A Helical Minibinder Against a Sel1 Repeat Protein

The surface our binder covers is a mostly helical, largely hydrophobic face of a Sel1 repeat protein from Spirochaetota, with charged side chains around its rim. The binder, 81 residues long, lays two helices across it. Every structure and binding effect here, however plausible, is computed and has not been measured.

Target sequence: MIKKGNDKKRTVDSKTRVQLIRKGNEFFTEGNIPAAEKIFLTTDYKDGLVRLGDYYMGKSDIEKACDMYFKSENSSKIEEFCKYSAKVIQKWLKDDDDDAVVDKIIITK

Starting binder: NEEVIELLMEMMEIMKMMLMIVMFMKKGDLTPEEKKIIKSKKRLIKRKIRKLLRRIRARKAKKKEEEELEEELEELEEELQ

In silico complex, binder last:
Amino acid sequence: MIKKGNDKKRTVDSKTRVQLIRKGNEFFTEGNIPAAEKIFLTTDYKDGLVRLGDYYMGKSDIEKACDMYFKSENSSKIEEFCKYSAKVIQKWLKDDDDDAVVDKIIITK
Amino acid sequence: NEEVIELLMEMMEIMKMMLMIVMFMKKGDLTPEEKKIIKSKKRLIKRKIRKLLRRIRARKAKKKEEEELEEELEELEEELQ
Repeated sequence: MIKKGNDKKRTVDSKTRVQLIRKGNEFFTEGNIPAAEKIFLTTDYKDGLVRLGDYYMGKSDIEKACDMYFKSENSSKIEEFCKYSAKVIQKWLKDDDDDAVVDKIIITK
Repeated sequence: NEEVIELLMEMMEIMKMMLMIVMFMKKGDLTPEEKKIIKSKKRLIKRKIRKLLRRIRARKAKKKEEEELEEELEELEEELQ
């Protein structure tokens, strides 16, 4: 439903983009994540998208975290996410074999 | 780029399978057939995780090799100055 505005960002001058990014950062700091997300997506602000990925990881919203990291095009962060998630699942499966069932797997929440 | 995107897609698939297993285990009172299916899916996930981690290690080693080559070229450029 929400349309991507990447093509429309090419019509936004650099001064307006900087002002929008500044406002997006203010929203993020205030905890207004939906507003920050809209701005960071509209401006394609890569550092902001990485911060959103980290935020959603902290909330165990893995799908949104993946989406943000993917759109950030930050290969290092994507690899780190994959490695961390794989190791969490690997440990859960090992503990389950030892009859130790734990709700530590971040993706199950 | 494409390699990293593939890693992400595979990780998402693994997470979806894990979620399904956890939901079944929370229901309790599993039939023997359901327990057999869960064990089979656990084995599949273990294999996919090993493969995914091997791919990440291989990609990391390749990137480190490229960085070392880049450093050698920088040292040569300084010696030519």

Each variant makes its substitutions in the current lead, the best binder so far, and is compared with it.

1. Q: Binder Leu8, on the first helix, nestles among target Cys66, Phe70, Ile78, Phe81 and Cys82. What is the verdict on arginine in place of Leu8? A: Very unfavorable: predicted binding is far weaker, and no reliable bound structure emerges. This hydrophobic pocket probably cannot accommodate a buried charge. The starting design remains the current lead.

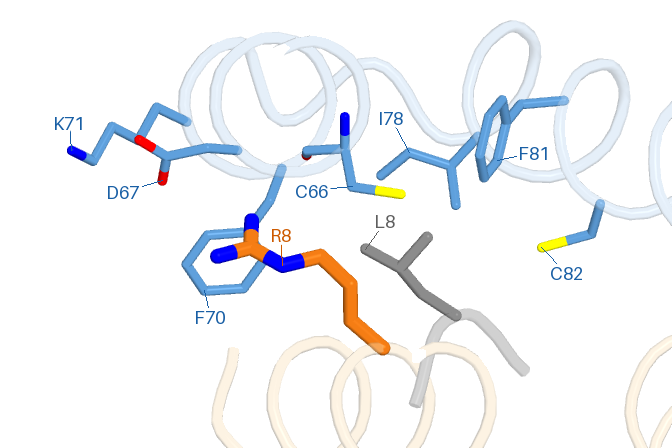
Arginine in place of Leu8, overlaid on the earlier pose near Cys66, Phe70, Ile78 and Phe81, with the old side chain gray, the new one orange and target residues blue. The close-ups each come from a single predicted structure, whose polar contacts are dashed; the description keeps to bonds found in a majority of the models.

2. Q: Binder Asn1 grazes target Ser75, while Ile49, on the second helix, meets target Ala86, Ile89 and Gln90. What follows from serine in place of Asn1 and valine in place of Ile49? A: Enhanced predicted binding, and a new lead. Both positions keep their partners. Elsewhere, binder Ile21 and Lys42 gain target Trp92 and Met18 trades Leu93 for Ile105, while Ile45 loses Leu93 and Lys46 its salt bridge to Asp97. The helices may settle differently, but neither substitution can be credited alone.

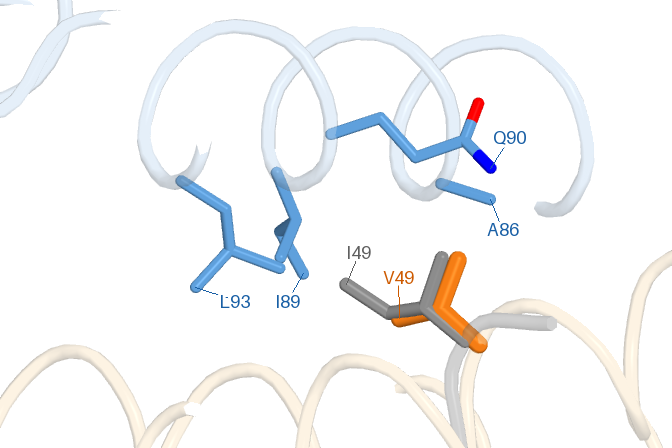
Valine in place of Ile49, beside target Ala86, Ile89, Gln90 and Leu93.

3. Q: Binder Leu8 still occupies the pocket around target Phe70 and Phe81. Does isoleucine in place of Leu8 leave binding intact? A: Yes, and it improves predicted binding, so we carry it forward. Ile8 keeps all of leucine's partners and adds target Tyr69, while binder Leu19 reaches target Ile107. The two side chains are isomers, so the gain likely comes from shape.

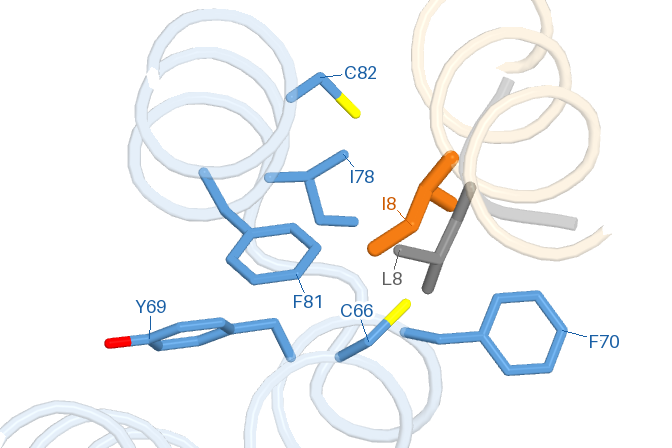
Isoleucine in place of Leu8, among target Cys66, Tyr69, Phe70, Ile78, Phe81 and Cys82.

4. Q: Binder Met15, on the first helix, rests against target Ile62 and Phe81. With leucine in place of Met15, does the binder hold on as well as before? A: Yes, it is predicted to hold even better, and this becomes the current lead. Leu15 keeps both partners and adds target Ile89, and binder Leu19 now touches target Glu63. A branched, less flexible side chain may fill this hydrophobic space more snugly.

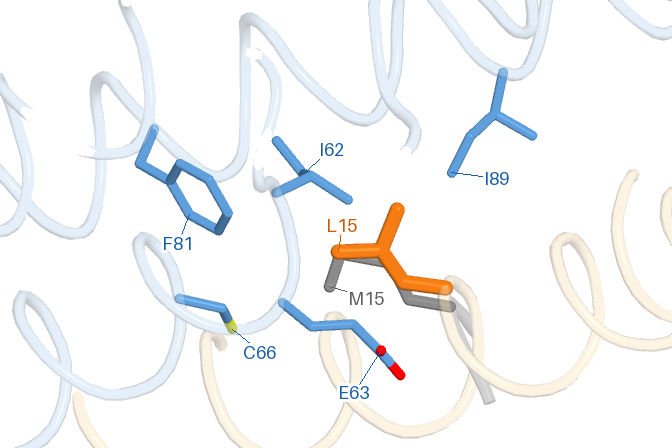
Leucine in place of Met15, near target Ile62, Phe81 and Ile89.

5. Q: Binder Leu30 lies in a loop, with no lasting contact to the target. What is the verdict on lysine in place of Leu30? A: Indifferent: no real change in predicted binding, so the lead stays. Lys30 finds no partner either, which probably explains why the charge matters so little.

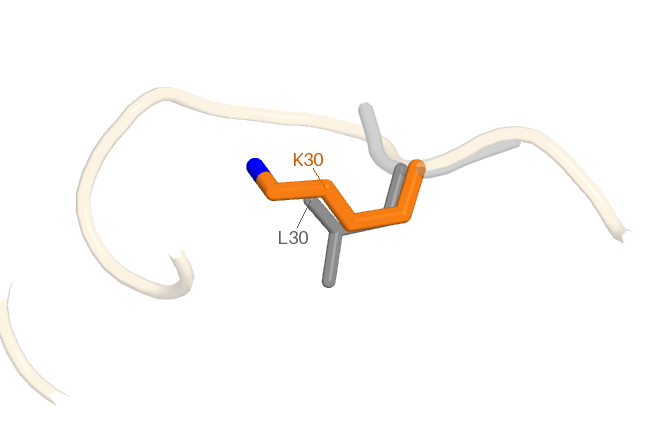
Lysine in place of Leu30, with the old binder overlaid on the new pose and no target residue near enough to draw.

6. Q: Binder Met18, on the first helix, touches target Ile89, Trp92 and Ile105. What is the consequence of arginine in place of Met18? A: Predicted binding is about the same, and we keep methionine. Arg18 retains Trp92 and forms a salt bridge with target Glu63, but gives up both isoleucines. Binder Leu15 also loses target Phe81, and Leu19 loses Glu63. The new charge pair seems to offset the lost packing.

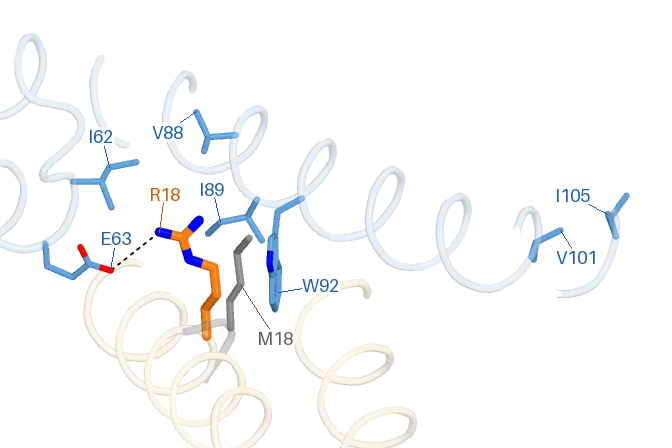
Arginine in place of Met18, near target Glu63, Ile89, Trp92 and Ile105.

7. Q: Binder Ile8 fills its pocket, and Met12, a turn along, leans on target Cys66. Do valine in place of Ile8 and glutamate in place of Met12 leave binding intact? A: No, together they severely impair predicted binding and are dropped. Val8 reaches only target Phe70 and Ile78, Glu12 scarcely meets Cys66, and binder Met9 loses Phe70. An underfilled pocket and a charge beside a hydrophobic patch could each contribute, and we cannot separate them.

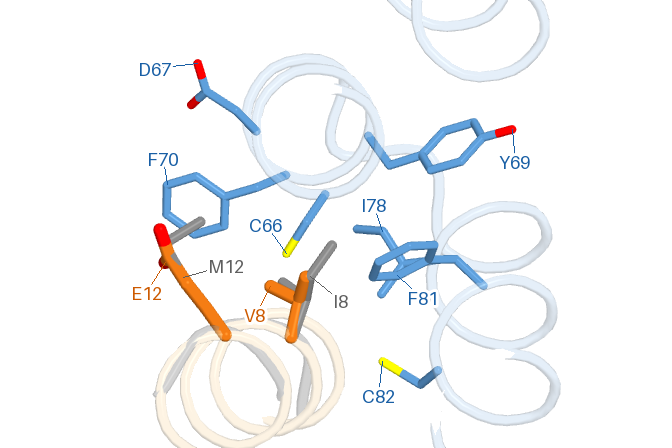
Valine in place of Ile8 and glutamate in place of Met12, near target Cys66, Phe70 and Ile78.

8. Q: Binder Met11, on the first helix, lies across target Cys82, Ser85, Ala86 and Ile89. With alanine in place of Met11, does the binder hold on as well? A: No, its predicted hold is far weaker, with no dependable bound arrangement, so Met11 stays. A lone methyl group presumably leaves a gap in the middle of the interface.

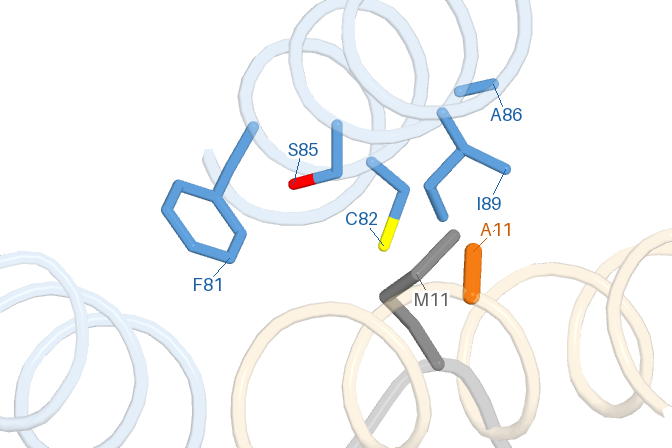
Alanine in place of Met11, near target Cys82, Ser85, Ala86 and Ile89.

9. Q: Binder Ile8 contacts target Cys66, Tyr69, Phe70, Ile78, Phe81 and Cys82. What is the verdict on methionine in place of Ile8? A: Strongly unfavorable: much weaker predicted binding, so we keep isoleucine. Met8 retains every partner except Cys82, and binder Met9 loses target Phe70. Those modest losses hardly explain so large a drop. Perhaps the pocket prefers the compact, branched bulk that leucine and isoleucine share.

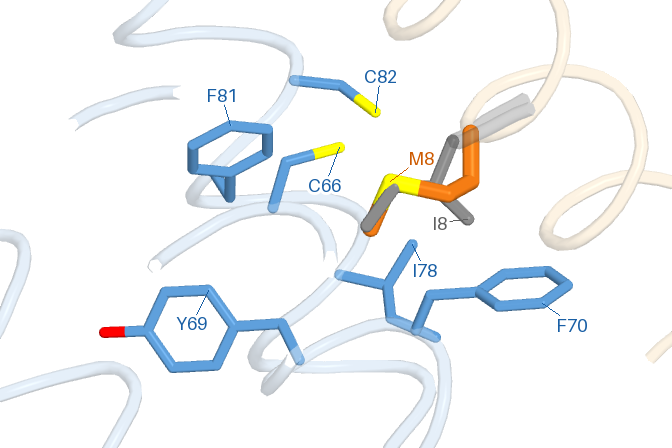
Methionine in place of Ile8, among target Cys66, Tyr69, Phe70, Ile78, Phe81 and Cys82.

10. Q: On the binder's second helix, Leu52 just brushes target Cys82, and Lys60 sits near the like charge of target Lys83. What comes of phenylalanine in place of Leu52 and glutamate in place of Lys60? A: Reduced predicted binding, and neither is kept. Phe52 settles against Cys82 and Ala86, Glu60 pairs with Lys83, binder Lys63 pairs with target Glu79, and Ile45 regains Leu93. Yet on the first helix, Ile8 loses target Phe81, Leu15 loses Ile89 and Ile21 loses Trp92. Gains on one helix may unseat the other, though we cannot say which substitution is responsible.

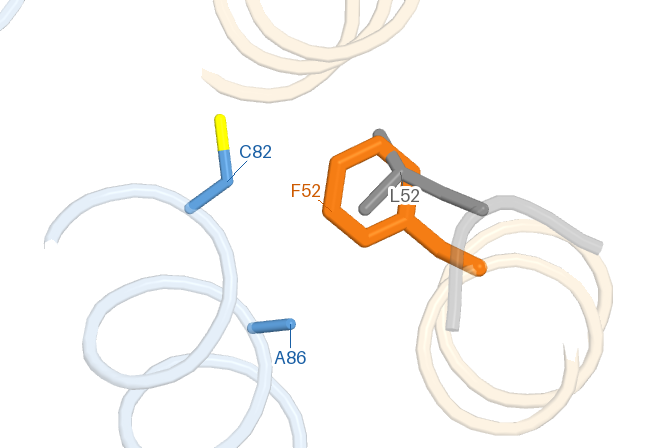
Phenylalanine in place of Leu52, beside target Cys82 and Ala86.

11. Q: Binder Met25, late in the first helix, has no persistent target contact in the current lead. Does arginine in place of Met25 leave binding intact? A: Yes, predicted binding is essentially untouched, and the lead stands. Arg25 forms a salt bridge with target Asp96, while binder Leu15 loses target Ile89. A charge pair at the rim, competing with water, probably adds little.

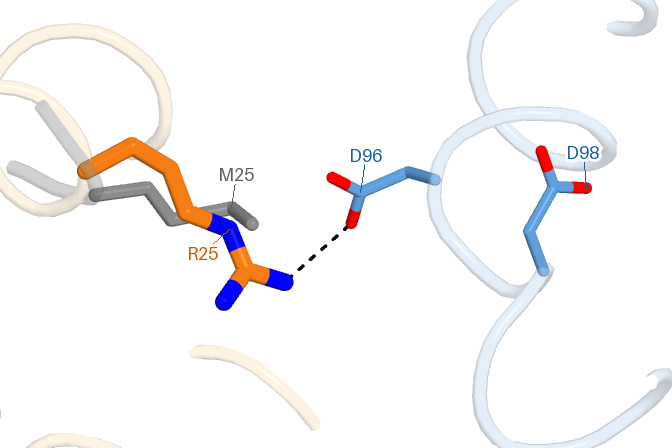
Arginine in place of Met25, near target Asp96 and Asp98.

12. Q: Binder Val49 sits against target Ala86, Ile89 and Gln90. With proline in place of Val49, does the binder hold on as well? A: No, it is predicted to hold far less well, and no trustworthy complex emerges. Proline lacks the backbone hydrogen that a helix needs for bonding, so it likely distorts the second helix where it meets the target. Valine stays.

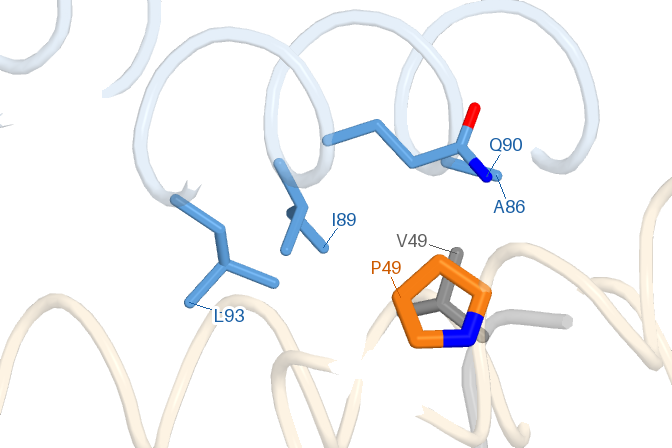
Proline in place of Val49, overlaid on the earlier pose beside target Ala86, Ile89 and Gln90.

13. Q: Binder Met18 reaches target Ile89, Trp92 and Ile105. What is the verdict on isoleucine in place of Met18? A: Very unfavorable: predicted binding is far weaker, the placement is uncertain, and we keep methionine. Since arginine is tolerated here, the site may need a long, flexible side chain more than a purely hydrophobic one. Isoleucine is shorter and branches close to the backbone.

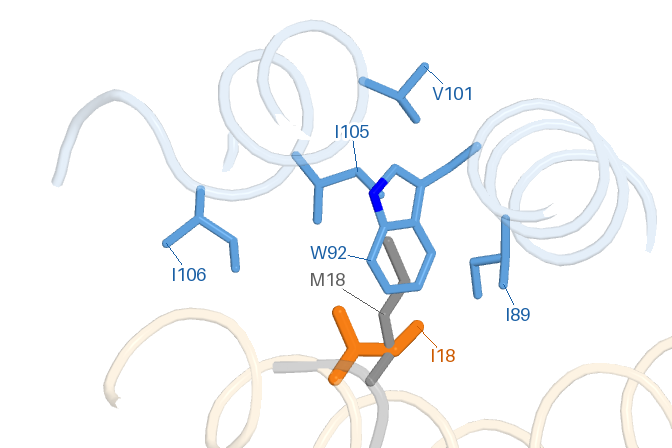
Isoleucine in place of Met18, near target Ile89, Trp92 and Ile105.

14. Q: Binder Val49 links the second helix to target Ala86, Ile89 and Gln90. What is the consequence of alanine in place of Val49? A: Greatly reduced predicted binding, without a convincing bound structure, so the lead is unchanged. Alanine suits helices well, which points to lost packing as the likely cause. Isoleucine and valine both supply bulk that it lacks.

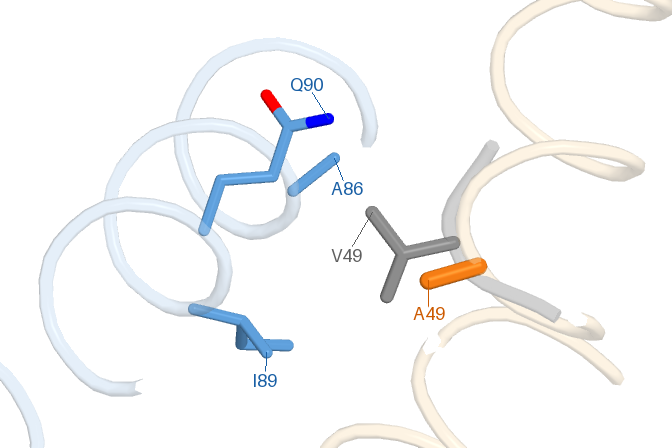
Alanine in place of Val49, overlaid on the earlier pose beside target Ala86, Ile89 and Gln90.

15. Q: Binder Arg59, on the second helix, forms a salt bridge with target Glu79. Does alanine in place of Arg59 leave binding intact? A: No, it badly impairs predicted binding and leaves the binder's position in doubt, so Arg59 stays. This charge pair may anchor one end of the interface, although alanine removes arginine's length as well as its charge.

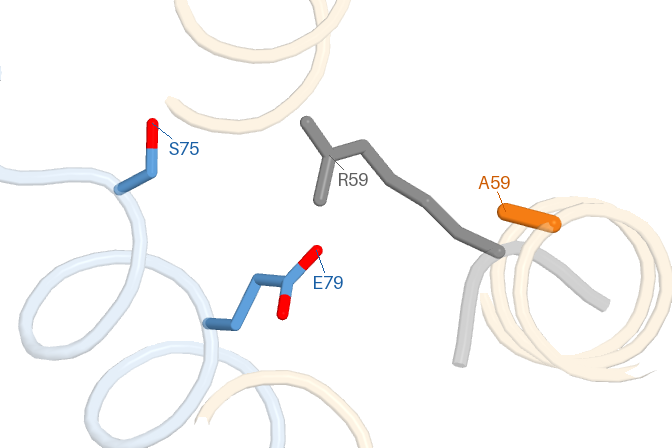
Alanine in place of Arg59, overlaid on the earlier pose near target Ser75 and Glu79.

16. Q: Binder Leu19, on the first helix, touches target Glu63, while the binder's terminal Gln81 has no regular partner. With arginine in place of Leu19 and aspartate in place of Gln81, does the binder hold on as well? A: Yes, about as well by prediction, and the lead stays. Arg19 pairs with Glu63 but approaches the like charge of target Lys109, and Asp81 remains unengaged. Binder Leu15 trades target Phe81 and Ile89 for Glu63, Ile21 loses Trp92, and Ile45 gains Leu93. The gains and losses plausibly cancel.

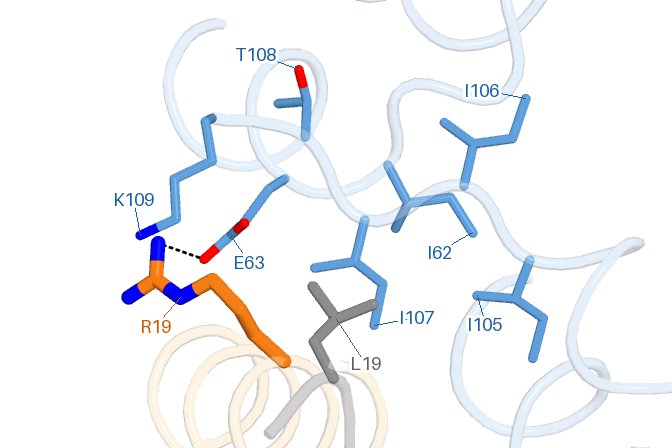
Arginine in place of Leu19, near target Glu63 and Lys109.

The best design overall is variant 4, carrying Ser1, Ile8, Leu15 and Val49. Its interface is modelled with confidence, and it is predicted to bind far better than the start.

Final binder: SEEVIELIMEMMEILKMMLMIVMFMKKGDLTPEEKKIIKSKKRLIKRKVRKLLRRIRARKAKKKEEEELEEELEELEEELQ

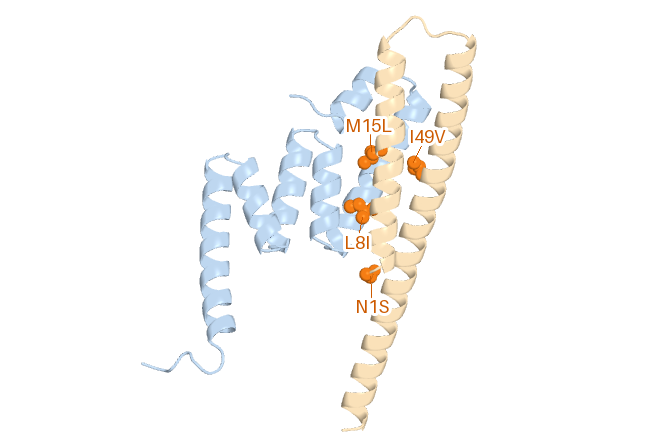
The whole final complex, with the target pale blue, the binder pale orange and the side chains that differ from the start as orange spheres.

So what does this target want? The predictions favor closely fitted hydrophobic side chains along the binder's first helix: isoleucine at position 8 in the pocket around target Phe70 and Phe81, methionine at 11 across Cys82 to Ile89, leucine at 15 against Ile62, Phe81 and Ile89, and a long, flexible residue at 18 beside Trp92. On the second helix, they favor valine or isoleucine at 49 and arginine at 59, facing target Glu79.

They argue against arginine or methionine at binder position 8, isoleucine at 18, proline at 49, and alanine at 11, 49 or 59. The variants that add salt bridges all lose some first-helix packing, and none improves predicted binding, so the predictions favor protecting that packing over adding charge pairs at the rim.